# Tuning a nanobody against a PD(D/E)XK endonuclease domain

How does a binder cover a greasy patch when charged groups sit all around it? That was the problem posed by this PD(D/E)XK endonuclease domain-containing protein from Lactobacillales. The site combined strands bearing isoleucine and valine, a loop that ran from nonpolar residues into two aspartates, and a helix presenting both positive and negative charges. Burying nonpolar surface is generally favorable, but polar groups stripped of their water need new partners.

The target sequence: MEKLNFTEMSPRFKEHRNFLKLSSVLVDYGYMCSWLPVDDQGADFIAVHCKTNHVLKIQLKGRVSVERKYFGKDIYMAFPINDRKPLENWMIVPHDKLVKIFISASSWEKLGGRSSGRVPLKILNDVKKISIIEPVNLR

The starting binder, a 117-residue nanobody: QLQLVESGGGLVQAGGSLRLSCTASGSGYNMGWFRQGPGKEREFVAYIFSSNDFTYYADSVKGRFTISRDNAKNTLYLQMNSLKSEDTAVYYCAATGAFTSRRDAVWGKGTRVTVSS

Predicted structure:
Amino acid sequence: MEKLNFTEMSPRFKEHRNFLKLSSVLVDYGYMCSWLPVDDQGADFIAVHCKTNHVLKIQLKGRVSVERKYFGKDIYMAFPINDRKPLENWMIVPHDKLVKIFISASSWEKLGGRSSGRVPLKILNDVKKISIIEPVNLR
Amino acid sequence: QLQLVESGGGLVQAGGSLRLSCTASGSGYNMGWFRQGPGKEREFVAYIFSSNDFTYYADSVKGRFTISRDNAKNTLYLQMNSLKSEDTAVYYCAATGAFTSRRDAVWGKGTRVTVSS
Repeated sequence: MEKLNFTEMSPRFKEHRNFLKLSSVLVDYGYMCSWLPVDDQGADFIAVHCKTNHVLKIQLKGRVSVERKYFGKDIYMAFPINDRKPLENWMIVPHDKLVKIFISASSWEKLGGRSSGRVPLKILNDVKKISIIEPVNLR
Repeated sequence: QLQLVESGGGLVQAGGSLRLSCTASGSGYNMGWFRQGPGKEREFVAYIFSSNDFTYYADSVKGRFTISRDNAKNTLYLQMNSLKSEDTAVYYCAATGAFTSRRDAVWGKGTRVTVSS
């Protein structure tokens, strides 16, 4: 039985794979994850802590981004630091804190969002500090 | 093949209550209720985990709606109280396996709820 190369996977299969790999990381933090067939105002899936019932509402992204539609909704963004290395250095970051670091106030007012293939090196340490996990590989 | 059949929809006055049912031909799925109002996209209402019966609700329905299920009957319920005109929609039951793709969710045909003022 042969492994499928990541580059051969469809976008839908990559999304499913990344969810499963990230949920396996989160299980060690005590969280059980489930997809929502239709998102709840930006939550692709929810993670529920097995002891505290604490809920994380997570948007799964292929690259760092912020969007106005997620603001004020207690959404966490899960993404790799560099979309050219999509199996490496995934973080889970509170969206509204990321807004304060990743986009200027004027751009936020004018554009309502930002997306980038890479977390800019200038802010990388600040983004790591607000991540709820250490960067992790999804191999 | 998993099949889902919703029932219990109807016409109800604002402030009233209604209970929806969804009968599944199988068990072991995470399940939820979703709705589509006139001219709107389908939206999340409530969800229940198969493993521990943890429930999760959209903010717009918290405190008014209760999701539950009867595992012996393979039936999912949505108790809707304090109904508002904005709750008018076709309500859909959906099921997902713990390890299946989000895109492979199974949907019922829906049941219509109309809330009159």

All structures and binding effects described here were computed, and none was measured. Residues are numbered sequentially along each chain, without an antibody numbering scheme. A script chose each swap and made it in the best design so far, called the reference.

1. A105N put a polar amide in place of a small binder alanine that rested against P37 in the target's loop. Engineered into the reference, the swap loosened predicted binding. The mutant could not be placed reliably on the target, but a methyl group plausibly suited the nonpolar proline ring better than a larger, water-loving group did.

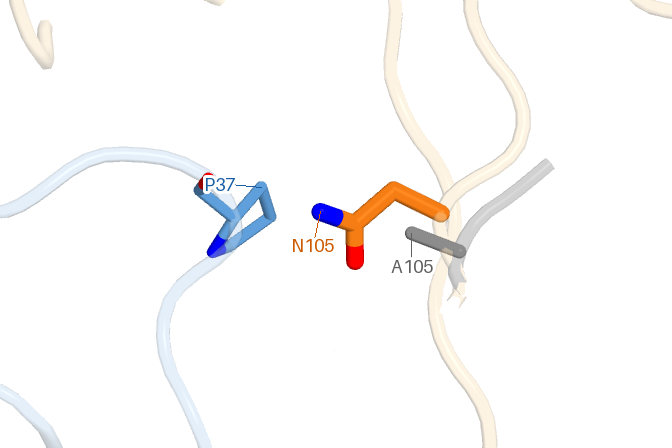
The A105N swap beside target P37, with the old side chain in gray, the new one in orange and the target in blue. In every panel, a dashed line is a polar contact in that particular model; the discussion ignores those that don't recur across predictions.

2. F49R replaced a phenylalanine that lay against target M32, S34, I46 and V48. The binder bearing it was predicted to underperform the reference by a wide margin. No trustworthy bound arrangement emerged, perhaps because this largely nonpolar patch offered nothing to offset a buried charge.

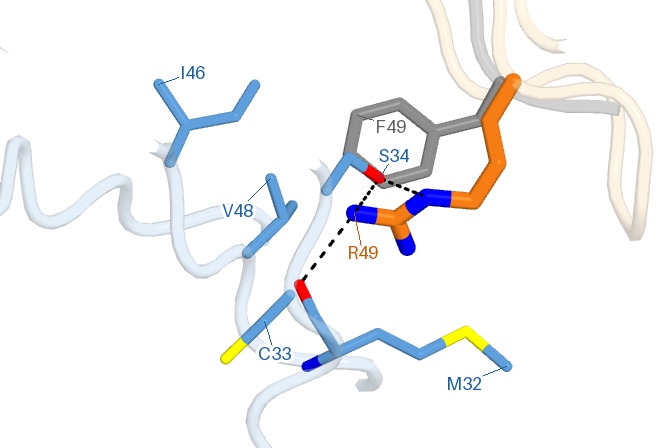
The F49R swap with target M32, C33, S34, I46 and V48.

3. S51K exchanged a serine touching target M32 for a long, positive lysine. What it produced was essentially unaltered binding in the model, so the reference stayed. Lysine still touched M32, while a salt bridge between binder D104 and target R12 disappeared at no evident net cost.

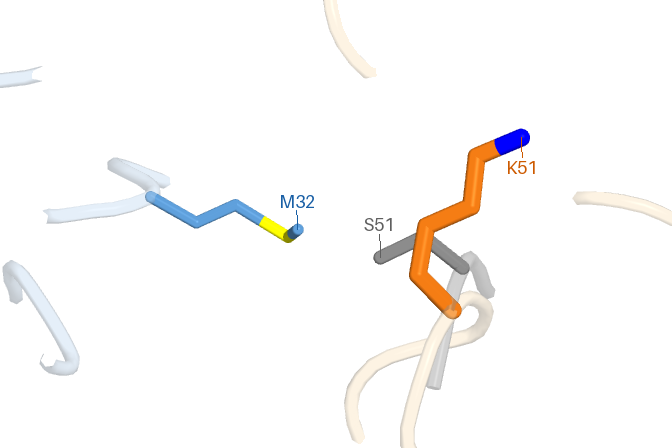
The S51K swap beside target M32.

4. S101L placed leucine where serine had met H16 on the target's helix. According to the structural model, binding was about the same, and the swap was not kept. Leucine also leaned on H16, so its extra nonpolar bulk apparently added little.

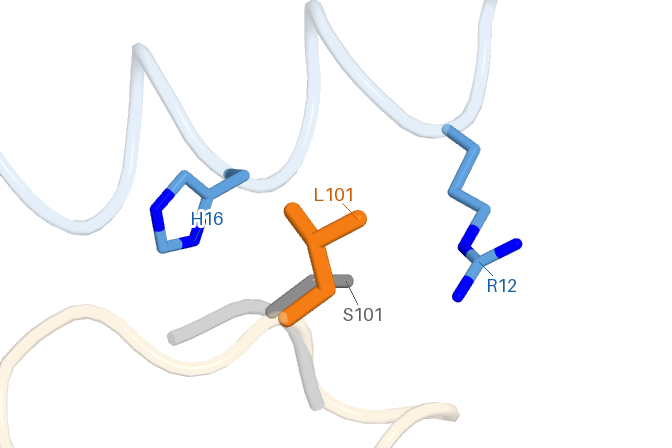
The S101L swap with target R12 and H16.

5. F54W enlarged an aromatic ring that sat on the target's strands at V48, N53 and V55. The prediction suggested that it rendered the binder less potent than the reference. Its contacts were too uncertain to read, though the double ring may have been a poor fit for the space.

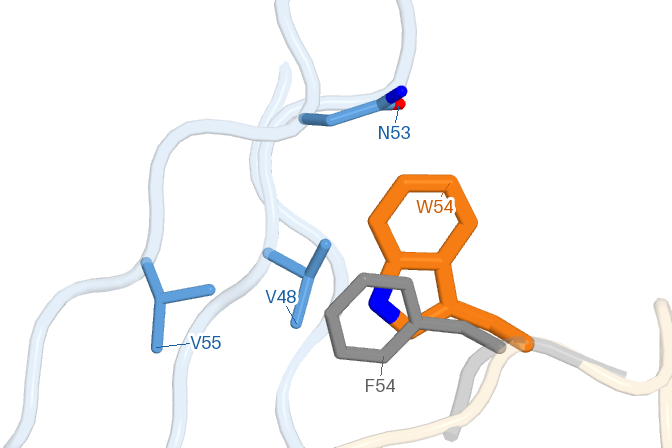
The F54W swap with target V48, N53 and V55.

6. R103H changed an arginine that lay against target R12, with their two positive charges close together. Built into the reference, the swap tightened predicted binding and was carried forward. Histidine kept the contact with R12 and added a hydrogen bond to target E15, although the bridge from binder D104 to R12 was lost. Histidine is mostly uncharged at neutral pH, so relief from repulsion, together with the new bond, probably outweighed that loss.

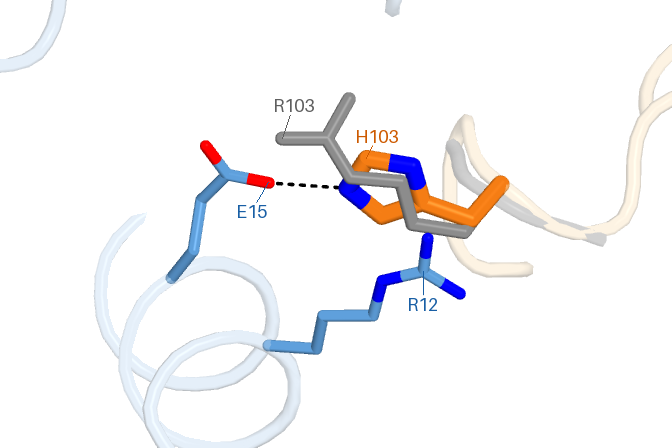
The R103H swap with target R12 and E15.

7. F49N put a short, neutral amide in place of the ring covering target M32, S34, I46 and V48. The binder bearing it fell far behind the new reference in the calculations. The model gave no dependable placement. Since asparagine carries no charge, polarity or lost nonpolar surface seemed enough to do harm here.

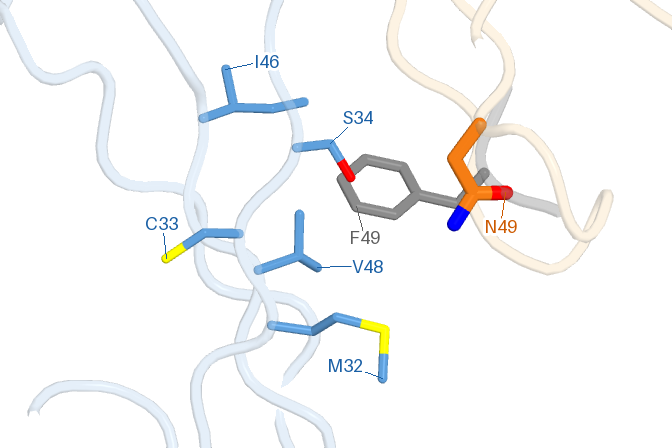
The F49N swap with target M32, C33, S34, I46 and V48.

8. F49H traded the same phenylalanine, on the same patch, for a smaller ring containing nitrogen. What it produced was much weaker predicted binding. Again the bound structure was uncertain, but a flat ring was apparently no substitute if it was also polar.

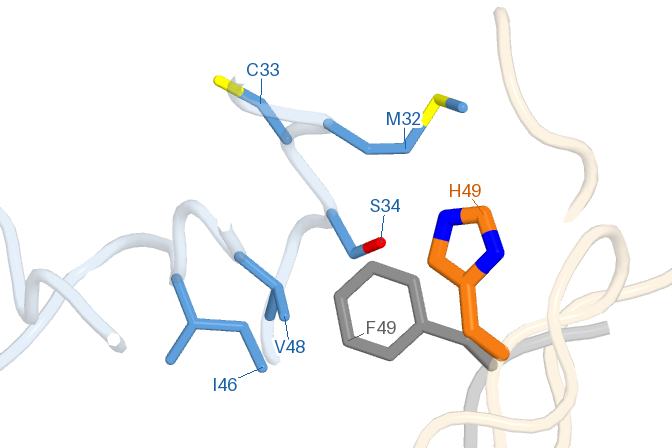
The F49H swap with target M32, C33, S34, I46 and V48.

9. F49Y added a hydroxyl to the ring that touched target M32, S34, I46 and V48. According to the structural model, this decreased binding. Tyrosine stayed against S34 and I46 but lost M32 and V48, and binder Y47 gave up its hydrogen bond to the backbone of target W35. Accommodating the hydroxyl may have shifted the ring and its neighbors.

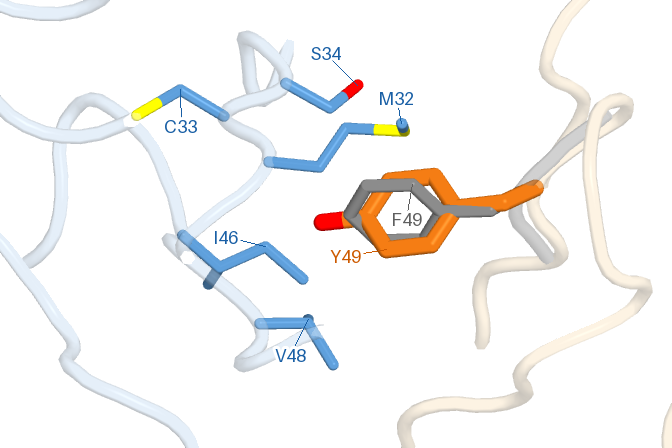
The F49Y swap with target M32, C33, S34, I46 and V48.

10. F49I replaced the ring on that patch with a branched hydrocarbon. The swap was predicted to render the binder more potent, and this mutant became the reference. Isoleucine touched only target S34. Binder Y47 gained contact with target P37, while both Y47 and binder N30 lost their hydrogen bonds to S34. Those contacts did not readily explain the gain, though a compact, nonpolar side chain may have let the surrounding surfaces settle together.

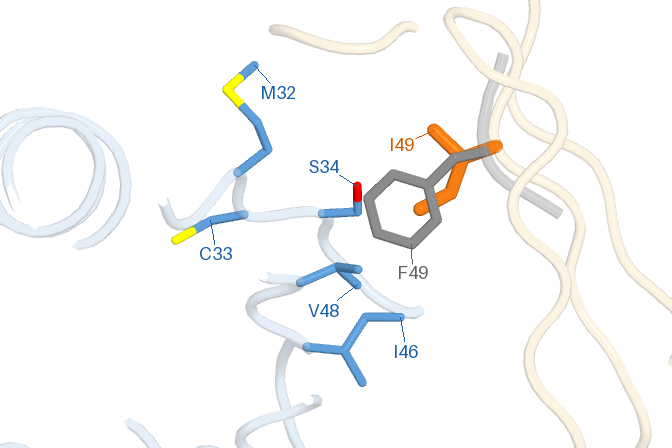
The F49I swap with target M32, C33, S34, I46 and V48.

11. F54Y added a hydroxyl to the phenylalanine resting on target V48, N53 and V55. Engineered into the reference, it sharply loosened predicted binding. Tyrosine held on to both valines but no longer met N53. Taken with the tryptophan mutant, this suggested a snug spot with little tolerance for added size or polarity.

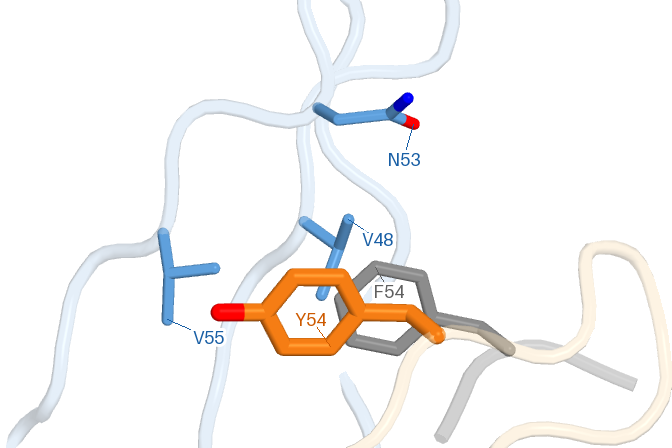
The F54Y swap with target V48, N53 and V55.

12. Y56F removed the hydroxyl from a tyrosine that hydrogen-bonded to target D40 and nestled against D40, I46, V55 and K57. The binder bearing it greatly underperformed the reference in the model. No reliable complex was obtained, but because only the hydroxyl had changed, its bond to D40 was the likely missing piece. Tyrosine seemed well matched to a border between nonpolar and charged surface.

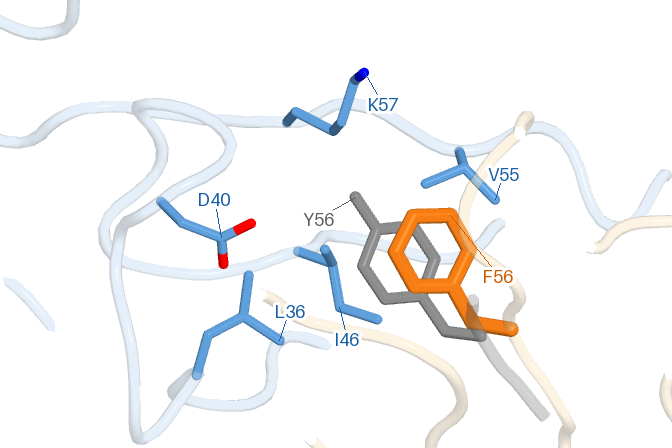
The Y56F swap with target L36, D40, I46, V55 and K57.

13. R102Y replaced an arginine that lay against target W35 and D44, formed a salt bridge with D44, and hydrogen-bonded to the backbone at L36 and D44. What it produced was far weaker computed binding. The mutant's position on the target remained unresolved. A neutral tyrosine presumably could not replace arginine's charge or its fan of hydrogen bond donors.

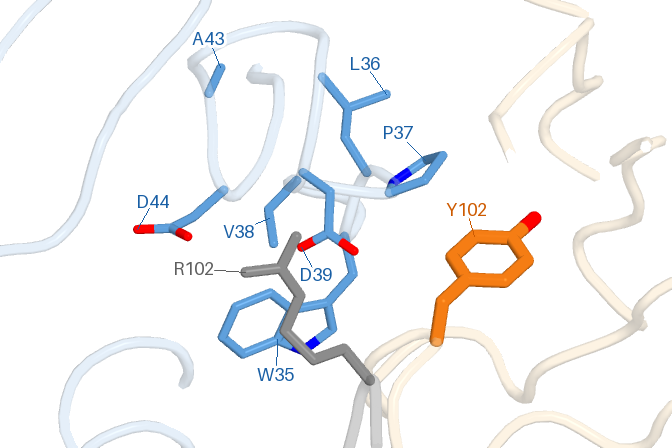
The R102Y swap with target residues including W35, L36, P37 and D44.

14. H103G removed the side chain that touched target R12 and hydrogen-bonded to E15. According to the structural model, binding decreased steeply. Glycine only grazed R12 and made no bond to E15, and it may also have made the binder's loop floppier. Simply having no positive charge here appeared to be insufficient.

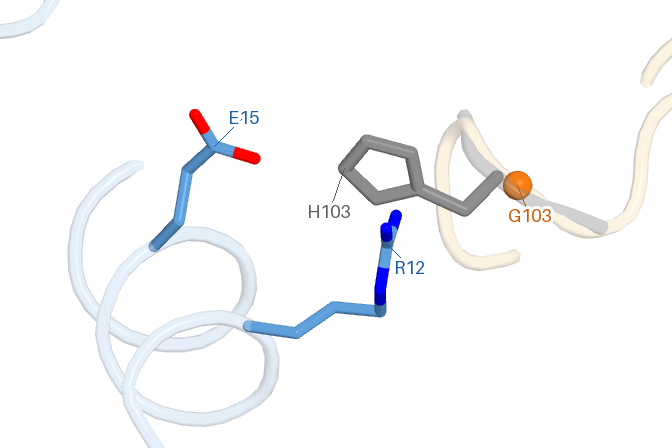
The H103G swap with target R12 and E15.

15. H103E put a negative glutamate in place of that histidine, which had engaged target R12 and E15. The prediction suggested a binder far less potent than the reference. Yet glutamate kept the contact with R12 and formed a salt bridge to it, and binder R102 gained contact with target P37. The bond to E15 was gone, however, and placing one acid near another may have cost more than the bridge returned.

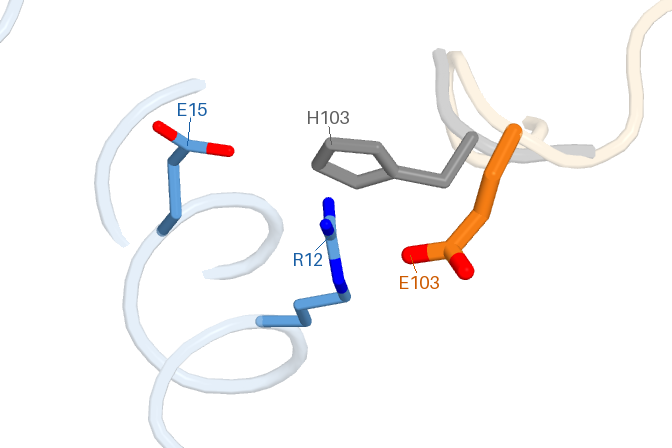
The H103E swap with target R12 and E15.

16. I49Q exchanged the isoleucine touching target S34 for glutamine. Introduced into the reference, the swap greatly loosened predicted binding. Glutamine lay against target M32 and S34, with hydrogen bonds to the M32 backbone and to S34, while binder Y47 traded its contact with target P37 for one with S34. The new bonds probably failed to repay the cost of pulling an amide out of water, in keeping with the other polar swaps here.

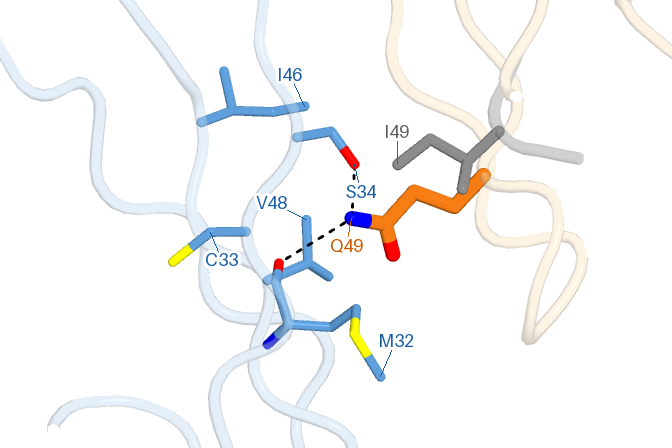
The I49Q swap with target M32, C33, S34, I46 and V48.

17. T100S trimmed a methyl group from a threonine that only brushed target H16 and W35. The binder bearing it was predicted to outperform the reference and took its place. Serine's contacts were just as faint, but neighboring binder S101 regained the contact with H16 that it had made in the starting design. The benefit may have been indirect, through a small adjustment of the binder's loop.

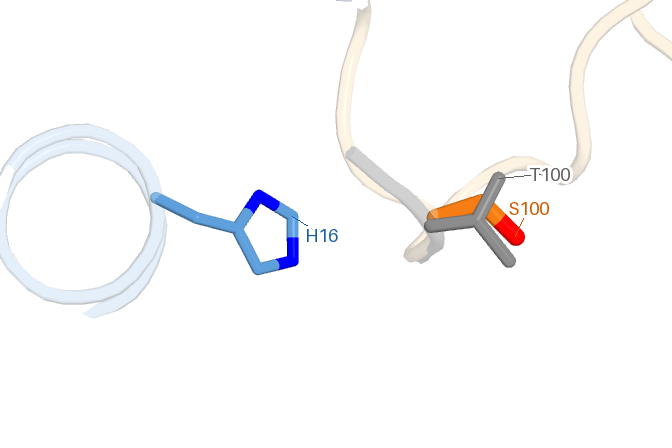
The T100S swap beside target H16.

The best design overall carried F49I, T100S and R103H. It ranked far above the starting binder in predicted binding, and its interface was modelled with confidence.

The final sequence: QLQLVESGGGLVQAGGSLRLSCTASGSGYNMGWFRQGPGKEREFVAYIISSNDFTYYADSVKGRFTISRDNAKNTLYLQMNSLKSEDTAVYYCAATGAFSSRHDAVWGKGTRVTVSS

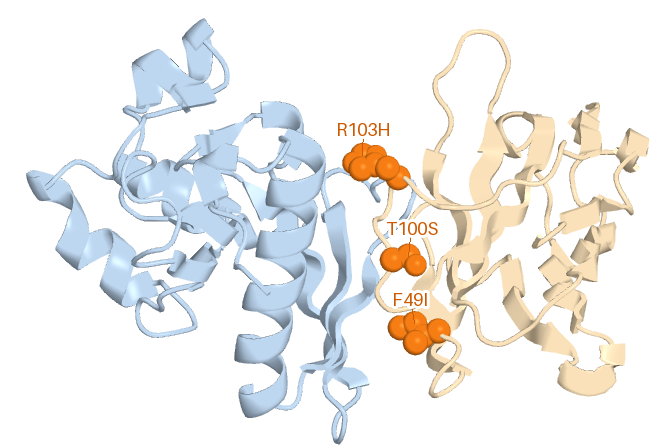
The whole final complex, with the target in pale blue, the binder in pale orange and the side chains that differ from the start as orange spheres.

On the target's strands, the predictions favored phenylalanine at binder position 54 and a nonpolar residue at 49, with isoleucine the best of those tried. Against the target's acids, they favored binder Y56, whose hydroxyl reached D40, and binder R102, whose charge paired with D44. Target P37 and V38 were covered by binder F34 and W107, with Y47, T96 and A105 also meeting the proline. Of that group only A105 was varied, and alanine was preferred to asparagine. Along the helix, the models favored histidine at binder 103, where it could engage both target R12 and E15, and serine over threonine at binder 100. Binder positions 51 and 101 each tolerated the one larger residue tried.

The predictions argued against polar or charged side chains at binder 49, larger rings at 54, losing the hydroxyl at 56 or the arginine at 102, and arginine, glutamate or glycine at 103. They also cautioned against judging a swap by its new bonds alone, since mutants that gained hydrogen bonds or a salt bridge could still rank far lower.